# Mutating a minibinder against Theileria bis(5'-adenosyl)-triphosphatase

The target was bis(5'-adenosyl)-triphosphatase from Theileria.

Target sequence: MAIRPLRFELLKIPQNVEFYVFGHVKVHNSQVFAKTHSSYAFTNIKPFAPGHSLVSPLRVVPRYKDLTPEEMFDWSCLVQVVAESLEKMYDSTSCSIIIQDGPEAGQTIPHLHAHVIPRKKDDIKDPDSIYQKVDNNEGKIKYTPFLPQIPPATHLSHFLHIFHIFYTSFTLL

Starting binder: MMTAKELFEQLVKTVDELQDMVESGDGSKEELKEILKEVKDLIKAFQNSDGYKSGEISDEVEEEFNELQVVVLRFRIQNL

Computed backbone of the complex, before any changes:
């Protein structure tokens, strides 16, 4: 039996999709930085480390074992691309890639996702604290509001200029 | 030495320049590379600033900073 080659392709992120499904919650488009045929990557609103990102299949697939071979290939390739891009953007040469596969492993959102965290020397003082930090982050995902933060189709500088004026009115110097 | 506020203001301006250059198609490969390096350096400086580390920045600024990082990541993944 001939096995067809598995294909991996980064897609343009559609401007007309406001939210992506993540288990029982929604991820706003403004968090999403990569999409493939069956997977997507997004940042946390409240990351515990610079560049802390998540990579998830688009289908609500609760467990690692439930991925199809096509999904497994696509998702794994996207994790690789994300890890490489995060290392370049945050001047790191290592990543922690962590899957909490199931409730006893700490999964709180029943939708498979990998935490991808660029790592630097001495960035985490207590070696055991990474497990607690990931676990605490899982709780924050569940409680984070998914509201539009940037007007669609507008230039980012216009939106950020408005925030800048607001920010300077309420901060020291 | 720049404050967290000054670093963030410069970061916003520089990401705006990157986005303008990408949307217009006017930037050379060398100019895009230079802006991306400047953005990377500003993100690092802002995250390492006393104001950011102390937690003195507002929730609104932190949200905007996160969204700026998404804009840069989209560009890196989709265009490089």
């Amino acid at each position: 039996m001939a096995i067809r080659p598995l294909r991996f392709e980064l897609l343009k992120i559609p401007q007309n999709v406001e939210f992506y499904v993540f288990g029982h919650v929604k991820v706003h488009n403004s968090q999403v930085f990569a999409k493939t045929h069956s997977s997507y990557a997004f940042t946390n609103i409240k990351p515990f480390a610079p560049g802390h990102s998540l990579v998830s299949p688009l289908r609500v697939v609760p467990r690692y074992k439930d991925l199809t071979p096509e999904e497994m290939f696509d998702w794994s390739c996207l994790v690789q691309v994300v890890a490489e891009s995060l290392e370049k953007m945050y001047d790191s040469t290592s990543c922690s890639i962590i899957i909490q596969d199931g409730p006893e492993a700490g999964q709180t959102i029943p939708h498979l996702h990998a935490h991808v965290i660029p790592r630097k020397k001495d960035d985490i003082k207590d070696p055991d604290s990474i497990y607690q930090k990931v676990d605490n982050n899982e709780g924050k995902i569940k409680y984070t509001p998914f509201l539009p933060q940037i007007p669609p189709a507008t230039h980012l500088s216009h939106f950020l200029h408005i925030f800048h004026i607001f920010y300077t009115s309420f901060t020291l110097l | 030495m720049m404050t967290a506020k000054e670093l963030f203001e410069q970061l916003v301006k520089t990401v705006d320049e990157l986005q303008d250059m990408v949307e217009s198609g006017d930037g050379s490969k060398e100019e895009l590379k230079e802006i991306l390096k400047e953005v990377k350096d500003l993100i690092k400086a802002f995250q390492n600033s006393d104001g950011y580390k102390s937690g003195e920045i507002s929730d609104e600024v932190e949200e905007e900073f996160n969204e700026l990082q998404v804009v840069v990541l989209r560009f890196r993944i989709q265009n490089l």

All structures and effects described here are computational predictions, assessed at the binding interface rather than measured.

## Candidate 1: V71->M and R74->L

Together, V71->M and R74->L were predicted to weaken binding greatly. The variant could not be placed reliably on the target, so the clues lay in the starting design. Both positions sat in the binder's fourth helix, where V71 had no consistent partner. R74 rested against the target's I13 and F33 and hydrogen-bonded to N29 and to the backbone of N29 and V32. A leucine side chain cannot make such bonds, which made R74->L the likelier culprit, although the mutations were not separated.

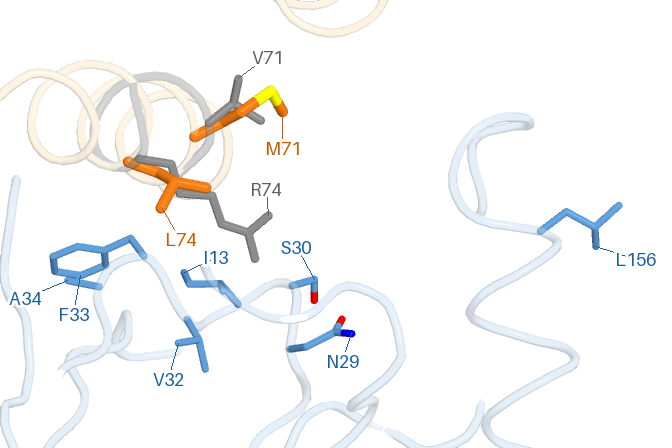
R74->L and V71->M, with old side chains in gray, new ones in orange and target residues, including I13, N29, V32 and F33, in blue. Throughout, dashed lines are the polar contacts of just the one model drawn; only those that persist from model to model count as bonds in the text.

## Candidate 2: K44->R and V61->I

Predicted binding was essentially unchanged by K44->R and V61->I. In the binder's second helix, K44 formed a salt bridge with the target's D91 while lying near the positively charged K120. Arginine added some packing against D91 but inherited both the attraction and the repulsion. The binder's position 61 had no stable target contact with either side chain. The starting design remained the best so far.

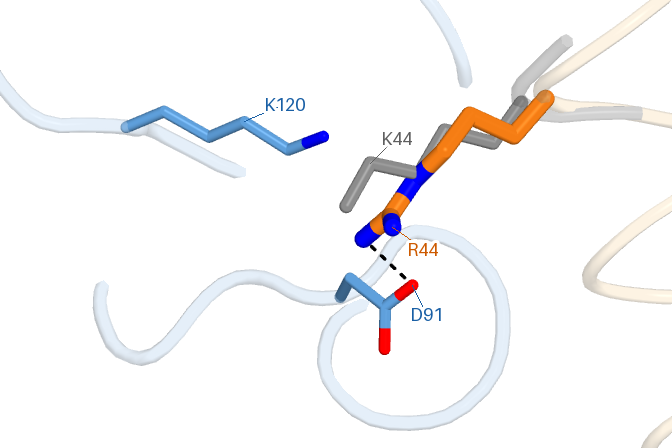
K44->R beside the target's D91 and K120.

## Candidate 3: R74->F

On its own, R74->F was predicted to weaken binding sharply. The binder shifted, and the phenylalanine lay against the target's I13 and F166. The contact with F33 disappeared, as did the hydrogen bonds to N29 and V32. Arginine combines a greasy stem with a tip that donates hydrogen bonds, and this site appeared to need more than the greasy part.

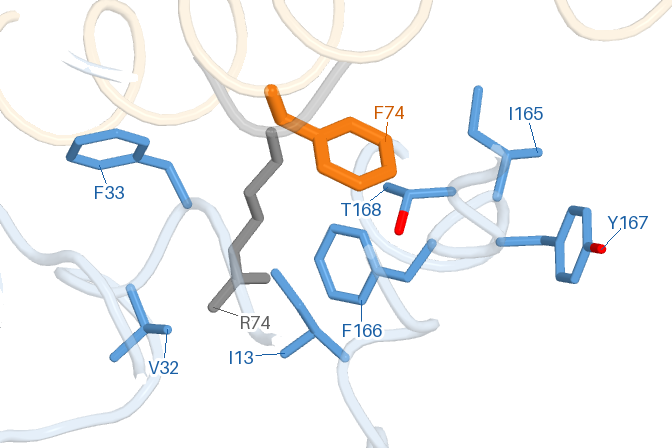
R74->F with target residues including I13, V32, F33 and F166.

## Candidate 4: K33->D and Q47->Y

The pair K33->D and Q47->Y was predicted to strengthen binding. Both lay in the binder's second helix, and position 33 had no regular target contact before or after. At position 47, tyrosine took over the glutamine's contact with the target's P50. Aromatic rings stack well on proline, which offered a plausible explanation, but the gain could not be assigned to either mutation alone.

The binder also moved, giving up the salt bridge from its K44 to the target's D91 and the packing of its Q69 against the target's Y90. Despite those losses, this became the best design so far, and both mutations were carried forward.

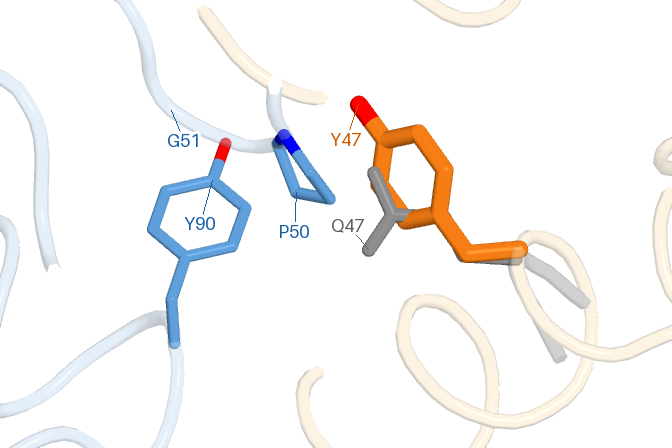
Q47->Y near the target's P50, G51 and Y90.

## Candidate 5: Y47->K and R76->P

A large loss of binding was predicted for Y47->K with R76->P, and no dependable bound arrangement emerged. Previously, the binder's Y47 had touched the target's P50, and its R76 had leaned on the target's M89. Lysine removed the aromatic ring, while proline, which lacks a backbone NH, may have distorted the fourth helix. Either could have contributed, and both were discarded.

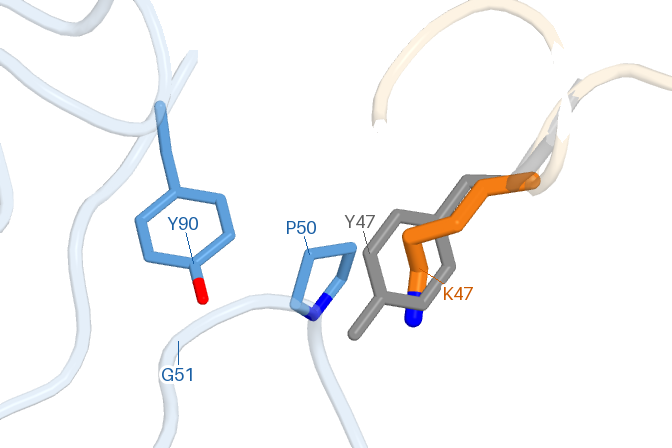
Y47->K, with the variant laid onto the earlier design's pose, near the target's P50, G51 and Y90.

## Candidate 6: K5->E

The charge reversal K5->E made no real difference to predicted binding. The binder settled somewhat differently, but this position in its first helix had no lasting target contact as lysine or glutamate. With no partner, its charge seemed to matter little, and K5 stayed.

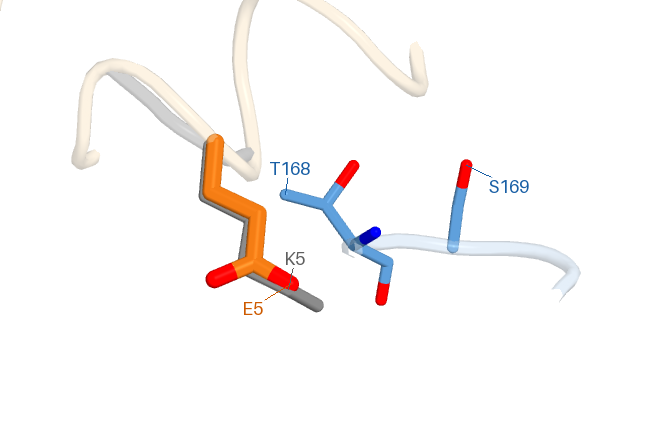
K5->E, with the old binder laid onto the new pose, and the target's T168 and S169.

## Candidate 7: Q78->H

With Q78->H, predicted binding stayed about level. Near the end of the binder's fourth helix, Q78 had only grazed the target's L11 and K12, whereas histidine hydrogen-bonded to the L11 backbone. Meanwhile, the binder's I77 traded contact with the target's L10 for contact with V82. A hydrogen bond at the edge of an interface competes with water, which may be why this one earned nothing. The mutation was not kept.

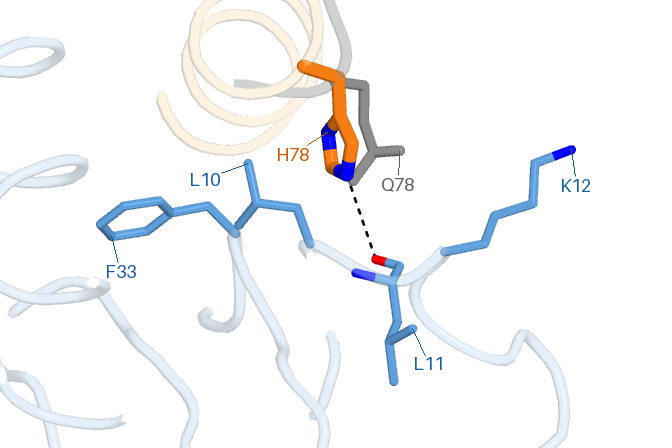
Q78->H beside the target's L10, L11, K12 and F33.

## Candidate 8: L73->M

L73->M was predicted to leave binding much as it was. The binder's L73 nestled against a hydrophobic patch formed by the target's F33, L86 and M89. In a shifted pose, methionine kept those partners and also reached S85. A flexible nonpolar side chain of similar size apparently served about as well, so the leucine was retained.

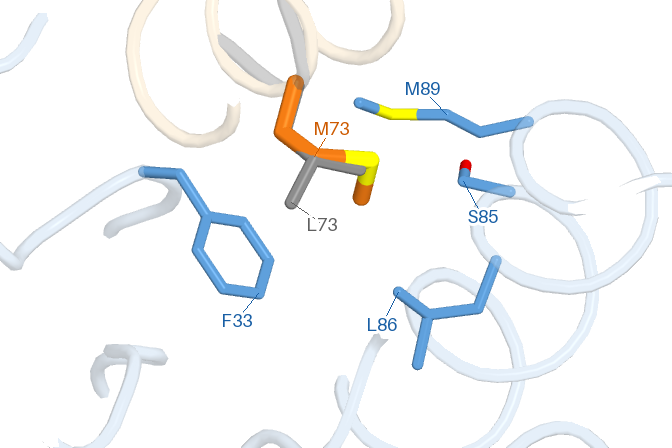
L73->M, with the old binder laid onto the new pose, against the target's F33, S85, L86 and M89.

## Candidate 9: N66->M

No appreciable change in binding was predicted for N66->M. In the binder's fourth helix, N66 had hydrogen-bonded to the backbone of the target's I45. Methionine gave that up and, as the binder moved, lay against the target's T43 and P47. The new packing may have roughly offset the lost bond, and the best design so far kept N66.

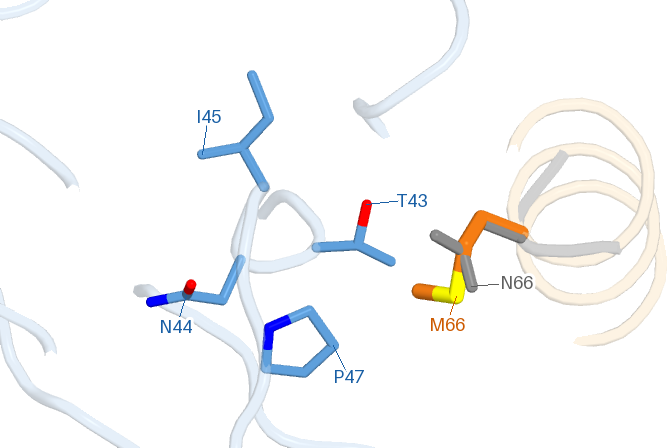
N66->M among the target's T43, N44, I45 and P47.

## Candidate 10: I43->M and L80->I

Combining I43->M with L80->I was predicted to weaken binding. At the binder's position 43, in the second helix, methionine turned a faint contact with the target's M89 and Y90 into firmer packing. At the binder's C-terminus, L80 had brushed the target's L10, V81 and S85, while isoleucine brushed only V81. The pose changed, and the binder's K44 regained its salt bridge with the target's D91. These mostly favorable contacts did not explain the decline, and neither mutation was adopted.

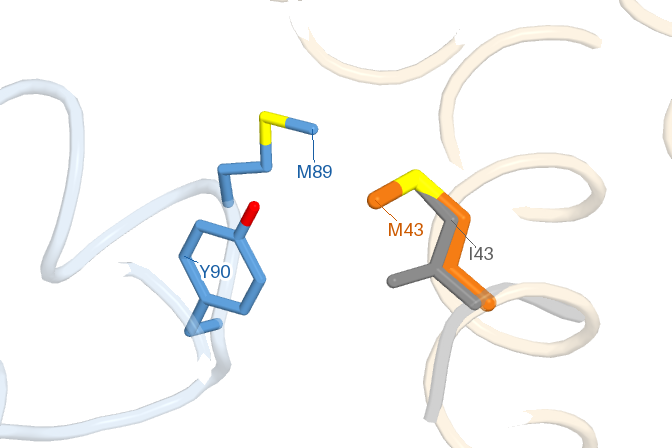
I43->M, with the old binder laid onto the new pose, next to the target's M89 and Y90.

## Candidate 11: Y47->G and V72->L

Y47->G and V72->L together were predicted to weaken binding substantially. Glycine left the binder's position 47 hardly in contact with the target's P50. In the fourth helix, V72 had touched the target's M89, and leucine extended this to F159, F163 and L173.

As the pose changed, the binder's V12, V15 and V22 met the target's H155, F159 and F166, respectively. However, the binder's Q69 and R76 came away from the target's M89, and its K40 stopped packing against D91. The new hydrophobic contacts apparently could not make up for loosening the original site, and the pair was dropped.

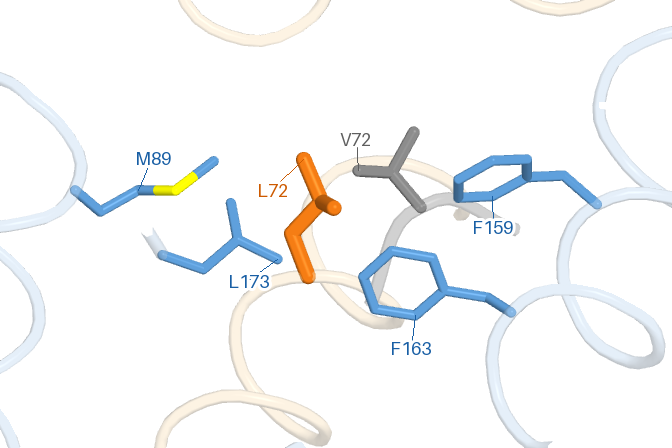
V72->L, with the old binder laid onto the new pose, and the target's M89, F159, F163 and L173.

## Candidate 12: Y47->S

The single mutation Y47->S was predicted to weaken binding. The small, polar serine lost the contact with the target's P50 and found no steady replacement. The binder shifted, and its E62 lost a salt bridge with the target's K46. This isolated change supported the idea that position 47 benefited from a side chain large enough to reach P50, so the tyrosine stayed.

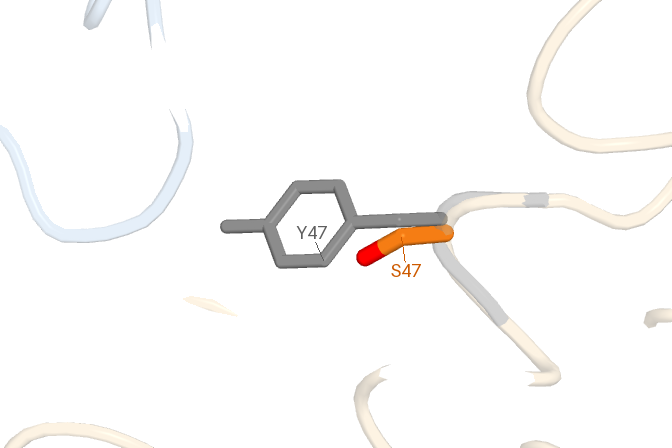
Y47->S, with the old binder laid onto the new pose and no target residue close enough to be drawn.

## Candidate 13: N66->M and Q78->N

Predicted binding held roughly steady with N66->M and Q78->N. The binder's M66 again gave up the hydrogen bond to the target's I45 backbone, this time resting against P47. Its shorter N78 only skimmed the target's L11, and its Q69 recovered packing against the target's Y90. Positions 66 and 78 again looked tolerant, but neither mutation was carried forward.

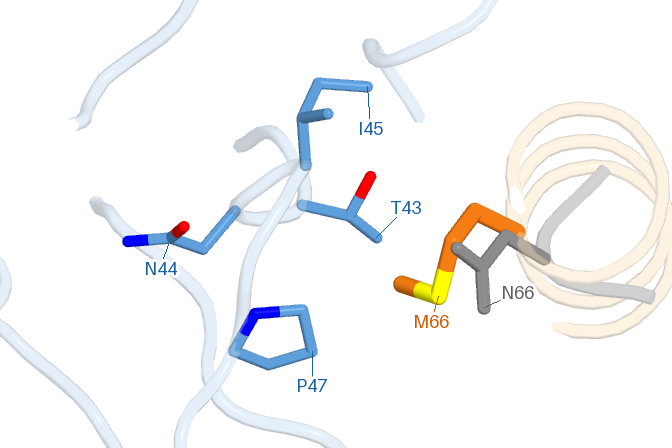
N66->M with the target's T43, N44, I45 and P47.

## Candidate 14: L73->V and R74->M

Binding was predicted to weaken markedly with L73->V and R74->M. The binder moved, yet its V73 still touched the target's F33, L86 and M89, and its M74 still touched I13 and F33. What vanished were the arginine's hydrogen bonds to the target's N29 and V32. Their loss fitted the other nonpolar replacements of R74, although the smaller valine may also have filled its patch less snugly. The best design so far was unchanged.

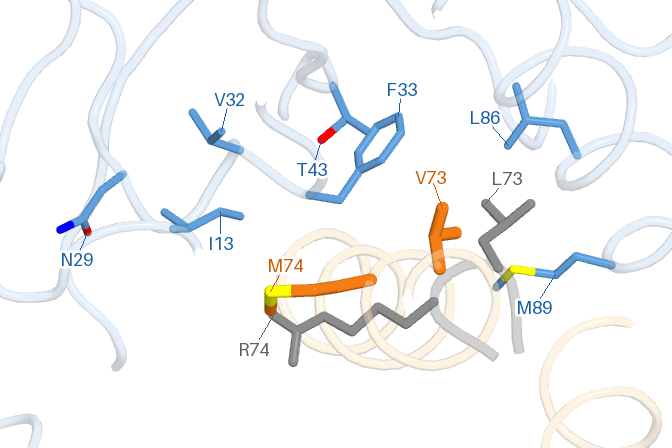
R74->M and L73->V with target residues including I13, N29, V32, F33, L86 and M89.

## Candidate 15: V70->Q and R76->W

For V70->Q with R76->W, the prediction was much weaker binding. The binder's V70 had fitted among the target's S30, Q31, F33 and T43. Glutamine hydrogen-bonded to T43 and the S30 backbone and still touched Q31, but lost F33. The binder's W76 added the target's K88 to the existing M89 contact.

Among the changes that came with the shifted pose, the binder's K40 gained a hydrogen bond to the target's K88 backbone, while its D59 lost a salt bridge with the target's K46. A longer polar residue may have suited the valine's niche poorly, or tryptophan may have been too bulky. Their effects could not be separated, and neither was kept.

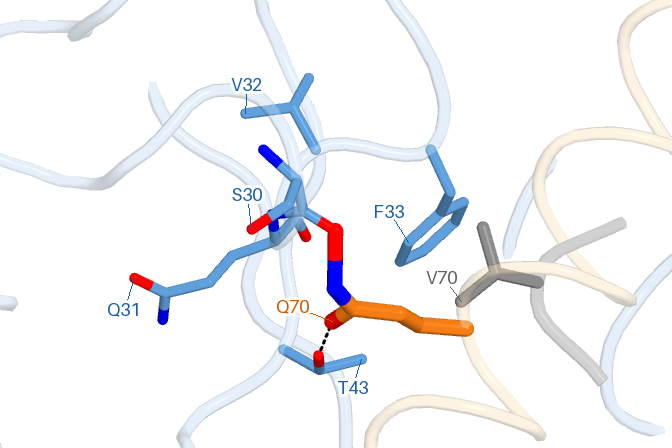
V70->Q among the target's S30, Q31, V32, F33 and T43.

## Candidate 16: R76->I

R76->I alone was predicted to strengthen binding, and it became the best design so far. Where the binder's arginine had leaned on the target's M89, isoleucine sat against S85, K88 and M89. A compact nonpolar side chain probably suited the methionine and the lysine's hydrocarbon stem, and it removed a positive charge near K88.

The binder also adjusted its position. Its K40 exchanged packing against the target's D91 for a hydrogen bond to the K88 backbone, its K44 recovered the D91 salt bridge, and its L80 came to rest against the target's E84.

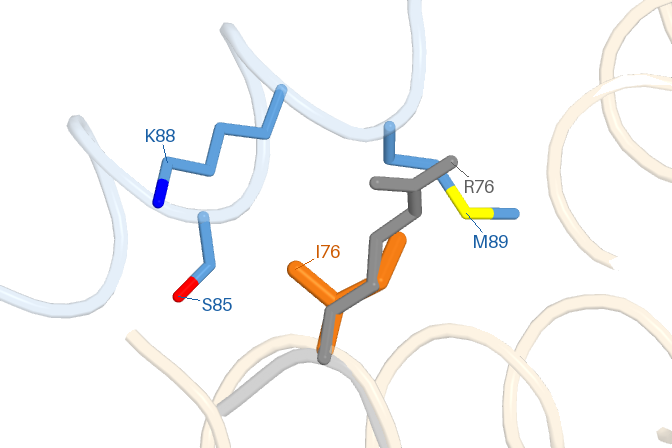
R76->I, with the old binder laid onto the new pose, against the target's S85, K88 and M89.

## The resulting design

The best design overall carried K33->D, Q47->Y and R76->I. It was predicted to bind much more strongly than the starting design, and its interface was modelled with confidence.

Final binder: MMTAKELFEQLVKTVDELQDMVESGDGSKEELDEILKEVKDLIKAFYNSDGYKSGEISDEVEEEFNELQVVVLRFIIQNL

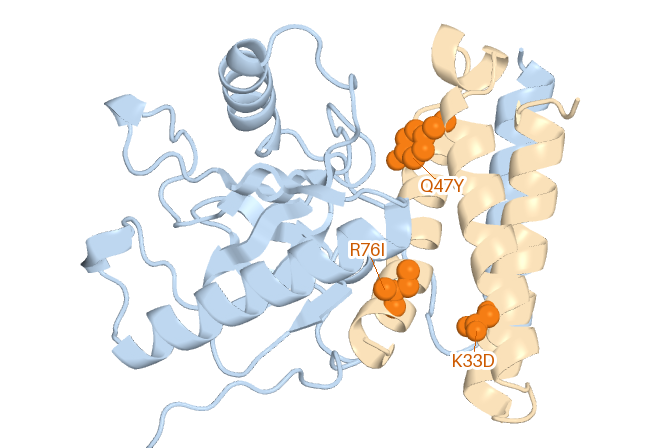
The whole final complex, with the target in pale blue, the binder in pale orange and side chains that differ from the start as orange spheres.

## What this target wants from a binder

The predictions favored a helix presenting a mostly nonpolar face to the target's F33, S85, L86 and M89. The binder's V70, V72, L73, I76 and I77 formed that face, with methionine tolerated at 73 and isoleucine preferred over arginine at 76. Beside them, the binder's R74 appeared to be a key polar anchor, bonding to the target's N29 and the N29 and V32 backbone.

Around this core, the favored design placed the binder's Y47 against the target's P50. It also matched charges, with the binder's K40 and K44 facing the target's D91, and its D59 and E62 facing the target's K46. Those pairings were seen in the models but never tested by removing the charge. Binder positions 5, 66 and 78 accepted the replacements tried with little effect.

The predictions argued against nonpolar residues at binder position 74 and very small ones at 47. Proline or tryptophan at 76 and glutamine at 70 also warranted caution, though each was tried only alongside another mutation. Extra contacts alone were a poor guide, since several candidates gained them and were still predicted to bind less well.